A surface made largely of loops asks a binder to satisfy exposed backbone and polar groups while covering scattered hydrophobic side chains. That was the problem posed by this site on a MerR family transcriptional regulator from Nocardia, possibly a single domain of the protein. The binder was a nanobody, and numbering ran sequentially along each chain rather than by an antibody scheme. All structures and binding effects here were computed, not measured.

Target: MDDDMLFTIGALAERTGLTVKTIRFYSDKGIVPPTAHSPTGYRLYDADAAARLELVRTLRELGIGLSTVARCWRTRPL

Starting nanobody: QVQLQESGGGLVQAGGSLRLSCAASGNIFRNNEAGWYRQAPGKERELVAGITSGGSTNYADSVKGRFTISRDNAKNTVYLQMNSLKPEDTAVYYCAVVKPVGGDPGVLAIYWGQGTQVTVSS

Predicted starting complex, target first:
Amino acid sequence: MDDDMLFTIGALAERTGLTVKTIRFYSDKGIVPPTAHSPTGYRLYDADAAARLELVRTLRELGIGLSTVARCWRTRPL
Amino acid sequence: QVQLQESGGGLVQAGGSLRLSCAASGNIFRNNEAGWYRQAPGKERELVAGITSGGSTNYADSVKGRFTISRDNAKNTVYLQMNSLKPEDTAVYYCAVVKPVGGDPGVLAIYWGQGTQVTVSS
Repeated sequence: MDDDMLFTIGALAERTGLTVKTIRFYSDKGIVPPTAHSPTGYRLYDADAAARLELVRTLRELGIGLSTVARCWRTRPL
Repeated sequence: QVQLQESGGGLVQAGGSLRLSCAASGNIFRNNEAGWYRQAPGKERELVAGITSGGSTNYADSVKGRFTISRDNAKNTVYLQMNSLKPEDTAVYYCAVVKPVGGDPGVLAIYWGQGTQVTVSS
């Protein structure tokens, strides 16, 4: 599978409906860490990271606490 | 399709120097940011050095002052000069270029070379 497409935080915000601030917060907390950094240091996210952001959004809308969300997948092996 | 080929890796004693080269199949480096990354066994690939299309550079703290990235657009080549090498610099070094895809500047493709092994003996 050759999924080399990466998204900036801005592109993720448009795709997920989350604000840039929210996405940065989830990255800083290690809930959805960036997949890579660009050569100039920007955070970059792959499709799996985008899917995790969508799921985090859904779980949070259901009232699930952030610490519980973090336990659900941050430690899961791929 | 973008093709990148690294060269210049090898075995060197601590304190030594190596110069890595990354040759491209086209004028990819003129308009796109490029970088060198490395991956040691059991570790994630990490950014080592980057260069913008305009020539501005950045470096990981662990290599600052020892490594220098540069670009020669006429030769379609990006270089990494590595001085004062340490055993912890041992890794496979990858050249990469990041390029927008489609009409969205926030959606990028990253193209990787095959990698070149750098081994620094104590």

The first candidate changed T to S at position 52 in CDR2, which had grazed target T40, and L to Y at 108 in CDR3, which had packed on target L44 and bonded backbone to backbone with L6. The pair was expected to strengthen the complex and became the parent sequence. S52 still grazed T40, while Y108 kept the bond and packed on T8. The ring may have helped, though neither mutation was tested alone.

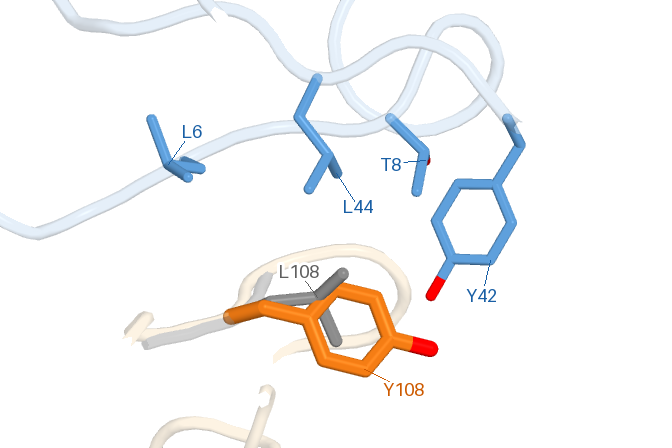
L to Y at 108 near target L6, T8, Y42 and L44, with the old side chain gray, the new orange and the target blue. In every panel, a dashed line is a polar contact in that particular model; only those that persist from model to model count as bonds in the text.

Next came V to L at 98 and D to L at 104, both in CDR3, where the old residues had packed on target P39 and brushed R15, respectively. Predicted binding was better than the parent's, and both were kept. L98 reached L44 as well as P39, and L104 brushed M5. Wider hydrophobic cover could explain this, as could removing an acid that had started near target E14.

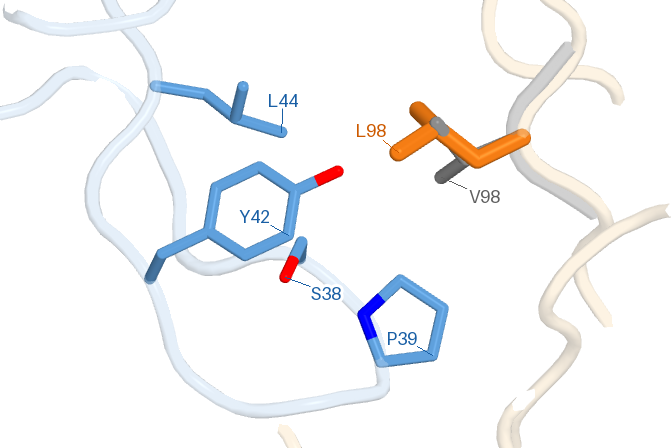
V to L at 98, with target P39 and L44.

G to P at 50 and S to V at 52 replaced CDR2 residues that had skimmed target P39 and T40. Here, modelled binding got far worse. P50 packed on P39, but V52 made no steady contact, binder E33 lost its hydrogen bond to target S38, and binder N58 stopped packing on T40. Proline's rigidity may have displaced these neighbours.

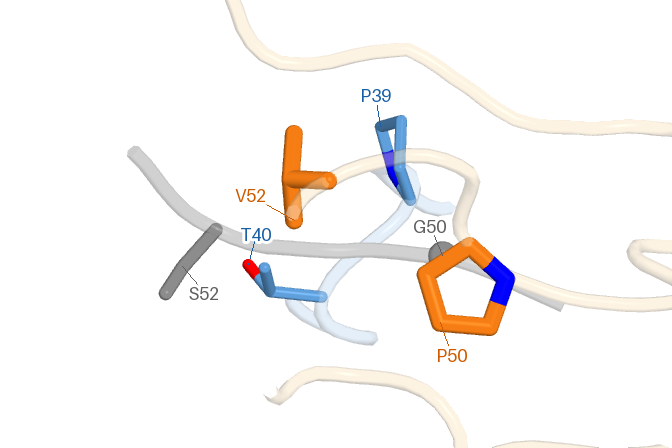
G to P at 50 and S to V at 52, with target P39 and T40.

Another candidate combined S to L at 52, L to N at 98, V to A at 107 and Y to G at 108. The old residues had touched target T40, P39 and L44, M5 and F7, and L6 and T8, respectively. The set was expected to weaken the complex greatly. No reliable binding pose emerged, plausibly because so much hydrophobic surface was removed.

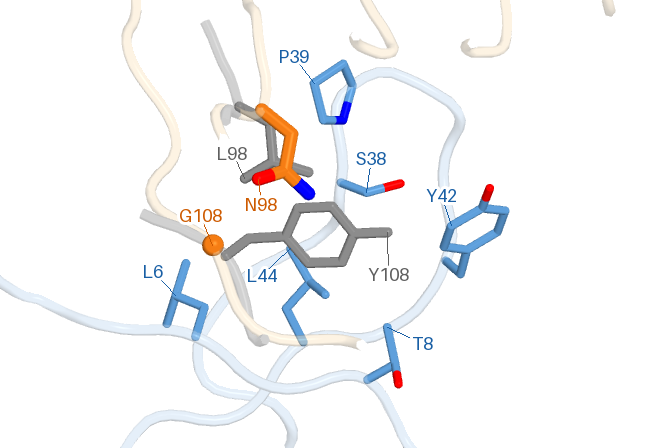
Y to G at 108 and L to N at 98, with target L6, T8, P39 and L44.

L to R at 98 altered the residue on target P39 and L44, and P to F at 105 one beside A11. Computed binding fell below the parent's. R98 kept only P39, F105 brushed A11 and E14, and binder E33 lost hydrogen bonds to target Y42 and the T40 backbone. A charge probably suited this hydrophobic spot poorly.

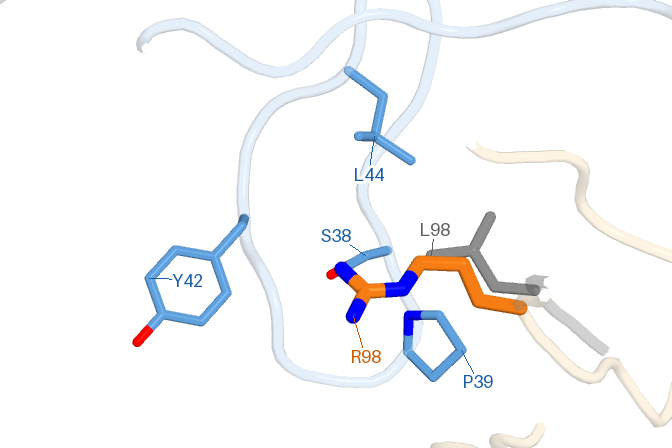
L to R at 98, with target P39, Y42 and L44.

L to P at 104 and Y to F at 108 changed a residue grazing target M5 and one lying against L6 and T8. Predicted binding stayed about where it was, so the parent remained. P104 lost touch, and binder G106 lost a hydrogen bond to target T8. F108 matched the tyrosine's contacts, suggesting the hydroxyl was dispensable.

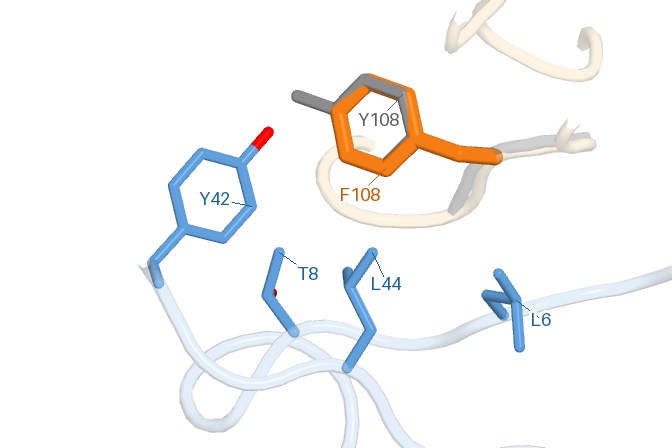
Y to F at 108, with target L6 and T8.

The next mutations were N to S at 58, L to A at 104, G to V at 106 and V to I at 107. N58 had bonded to the target's P39 backbone and packed on T40, L104 had grazed M5, G106 had bonded to T8, and V107 had covered M5 and F7. A weaker complex was expected. I107 kept its packing and A104 lost contact, while S58 and V106 lost their hydrogen bonds, the likeliest cost.

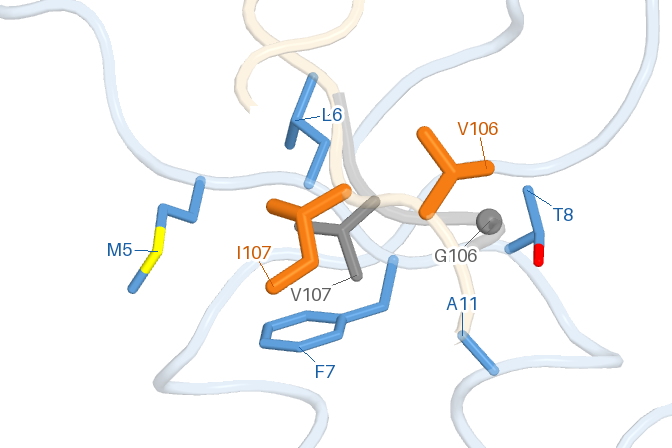
V to I at 107 and G to V at 106, with target M5, F7 and T8.

G to R at 102, Y to F at 108, A to K at 109 and I to M at 110 all fell in CDR3. G102 had no steady partner, Y108 met target L6 and T8, A109 brushed D4, and I110 packed on L6. Predicted binding surpassed the parent's, and this candidate replaced it. K109 formed a salt bridge with D4, while the other positions' contacts were unchanged. That charge pairing was a plausible cause, though it was not isolated.

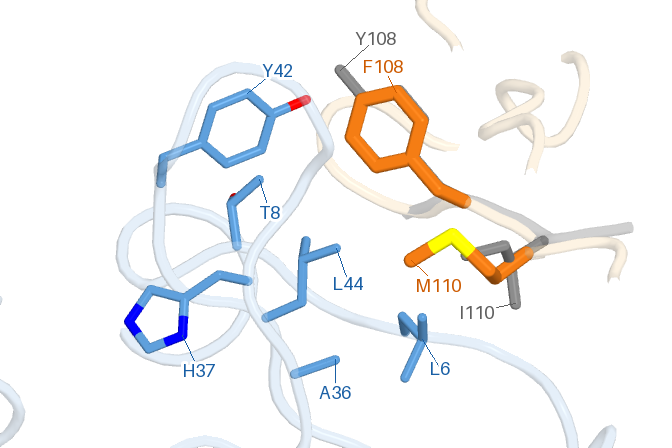
Y to F at 108 and I to M at 110, with target L6, T8 and L44.

G to Y at 35 in CDR1 and I to T at 51, both beside target P39, came with L to G at 98 and F to V at 108, which had packed on P39, L44 and T8. Modelled binding got much worse. No credible pose was found, perhaps through crowding at 35 and lost packing in CDR3.

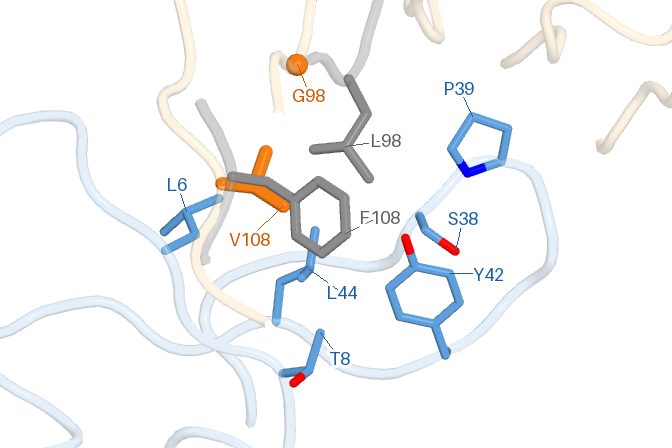
F to V at 108 and L to G at 98, with target T8, P39 and L44.

L to Y at 98, L to I at 104, F to Y at 108 and M to I at 110 changed residues packed on target P39 and L44, M5, T8, and L6, respectively. These were expected to weaken the complex sharply. Y98 and I110 gained hydrogen bonds to the H37 and D4 backbones, but I104 lost contact and binder E33 lost bonds to target S38 and the T40 backbone. The large ring at 98 may have disturbed that network.

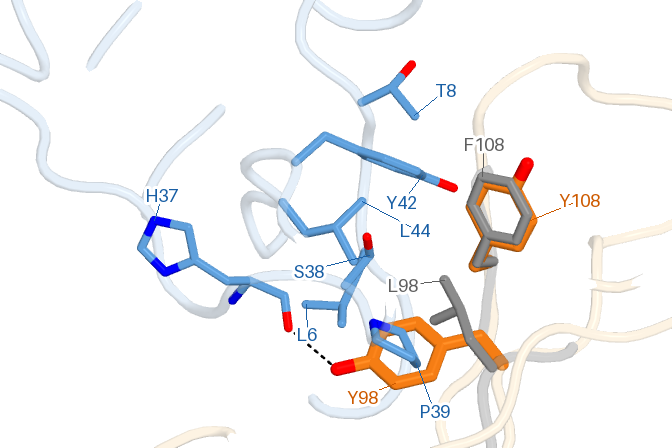
L to Y at 98 and F to Y at 108, with target T8, H37, S38 and P39.

One candidate restored starting residues: L to V at 98, F to L at 108, K to A at 109 and M to I at 110. The parent's residues had engaged target P39 and L44, L6 and T8, D4, and L6, respectively. Computed binding was worse than the parent's. L108 and I110 broadened their contacts, which apparently did not make up for V98 losing L44 and A109 losing the salt bridge.

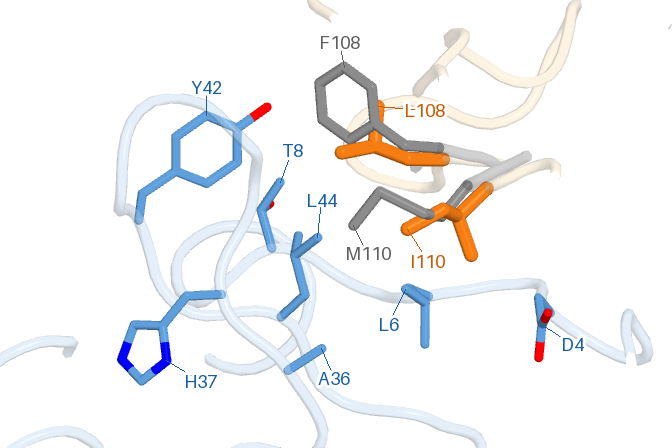
F to L at 108 and M to I at 110, with target D4, L6, Y42 and L44.

G to T at 35 and I to L at 51, both near target P39, accompanied L to G at 98 and F to I at 108, previously against P39, L44 and T8. Predicted binding dropped steeply. The pose was again uncertain, possibly because glycine left P39 and L44 uncovered.

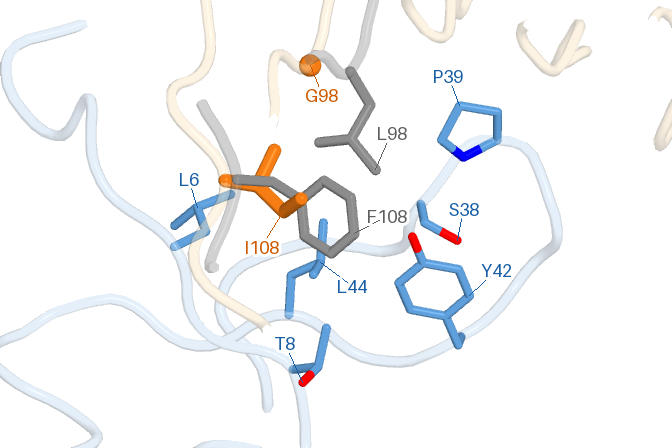
F to I at 108 and L to G at 98, with target T8, P39 and L44.

A to S at 34, K to R at 99, V to I at 101 and F to Y at 108 followed. A34 had grazed target P39, K99 had no steady partner, V101 had brushed M5, and F108 had met L6 and T8. The complex was expected to be essentially unchanged, and the parent stayed. These conservative swaps altered little beyond I101 packing on M5.

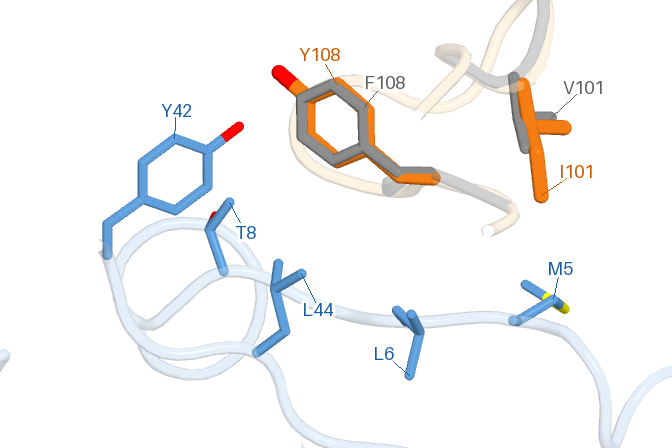
F to Y at 108 and V to I at 101, with target M5, L6 and T8.

E to F at 33 replaced a CDR1 residue hydrogen bonded to target S38, T40 and Y42, and S to F at 52 one skimming T40. Modelled binding was far below the parent's. No dependable pose formed. Phenylalanine could not reproduce those bonds, and the rings may have crowded the target's loop.

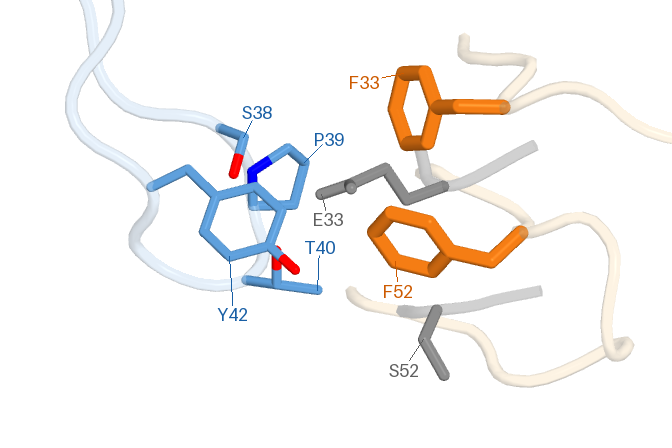
E to F at 33 and S to F at 52, with target S38, T40 and Y42.

N to D at 58 and G to Y at 106 changed residues bonded to the target's P39 backbone and T8. Predicted binding got worse. Both new residues made only glancing contacts. Aspartate lacks asparagine's hydrogen bond donor, and a side chain at 106 may have hindered the backbone's approach to T8.

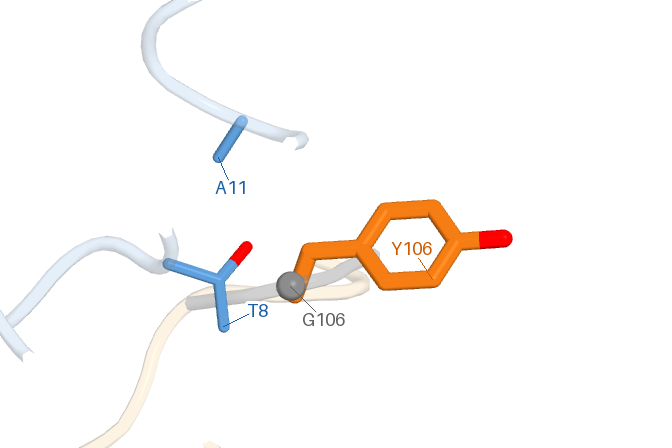
G to Y at 106, with target T8 and A11.

E to A at 33 changed the partner of target S38, T40 and Y42, and L to F at 98 that of P39 and L44. A much weaker complex was expected. F98 added packing on L6, but A33 kept only P39, so the missing hydrogen bonds probably outweighed it.

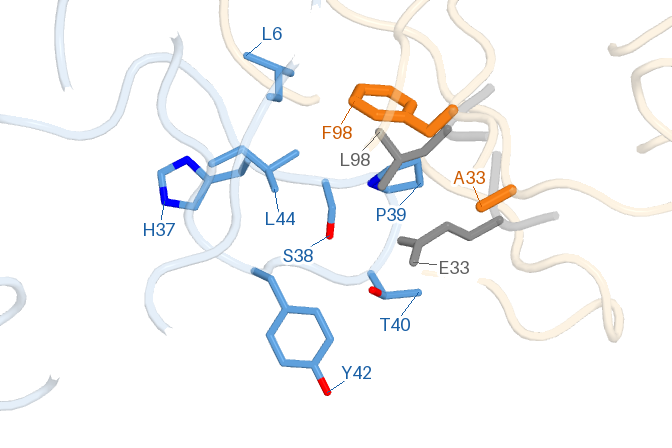
L to F at 98 and E to A at 33, with target L6, S38, P39, T40 and Y42.

N to K at 58 and F to Y at 108 altered residues against target P39 and T40, and L6 and T8. Computed binding was on par with the parent's, and neither was kept. Y108 preserved its contacts. K58 lost the P39 bond but packed on T40 and G41, which may have compensated.

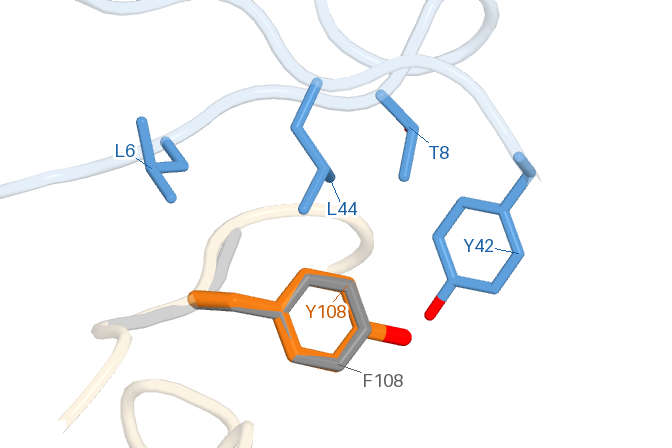
F to Y at 108, with target L6 and T8.

G to Q at 35, G to T at 106, V to I at 107 and F to H at 108 changed residues touching target P39, T8, M5 and F7, and L6 and T8, respectively. Predicted binding got far worse. No trustworthy pose resulted, perhaps because both glycines sat where space was tight.

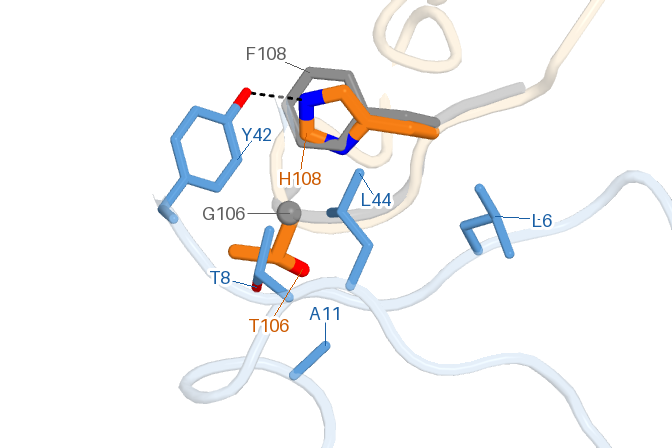
F to H at 108 and G to T at 106, with target L6, T8 and A11.

The best design was the candidate that introduced K109. It differed from the start at S52, L98, R102, L104, F108, K109 and M110, had a confidently modelled interface, and was predicted to bind far better.

Final nanobody: QVQLQESGGGLVQAGGSLRLSCAASGNIFRNNEAGWYRQAPGKERELVAGISSGGSTNYADSVKGRFTISRDNAKNTVYLQMNSLKPEDTAVYYCAVLKPVRGLPGVFKMYWGQGTQVTVSS

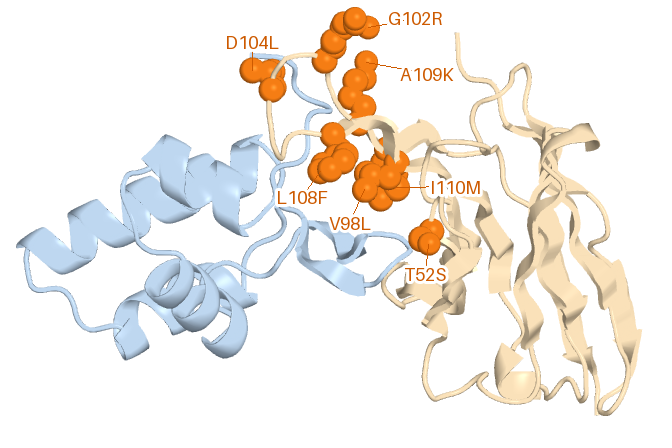
The final complex, with the target pale blue, the binder pale orange and side chains differing from the start as orange spheres.

Around target P39, the predictions favored binder E33 for hydrogen bonds to S38, T40 and Y42, and a medium aliphatic residue, L98, spanning P39 and L44. Binder framework residues Y37 and L47 met the target's H37 backbone and P39, and position 58 suited N or K. Along target D4 to T8, they favored CDR3 backbone pairing through G106 and an aromatic F or Y at 108, hydrophobic residues at 104, 107 and 110 against M5, F7 and L6, and a positive charge at 109 facing D4.

They disfavored candidates that replaced E33 or the glycines at 35, 50 and 106, or put tiny, polar, charged or aromatic residues at 98. Those mutations always came with others, so their individual costs remained inferences.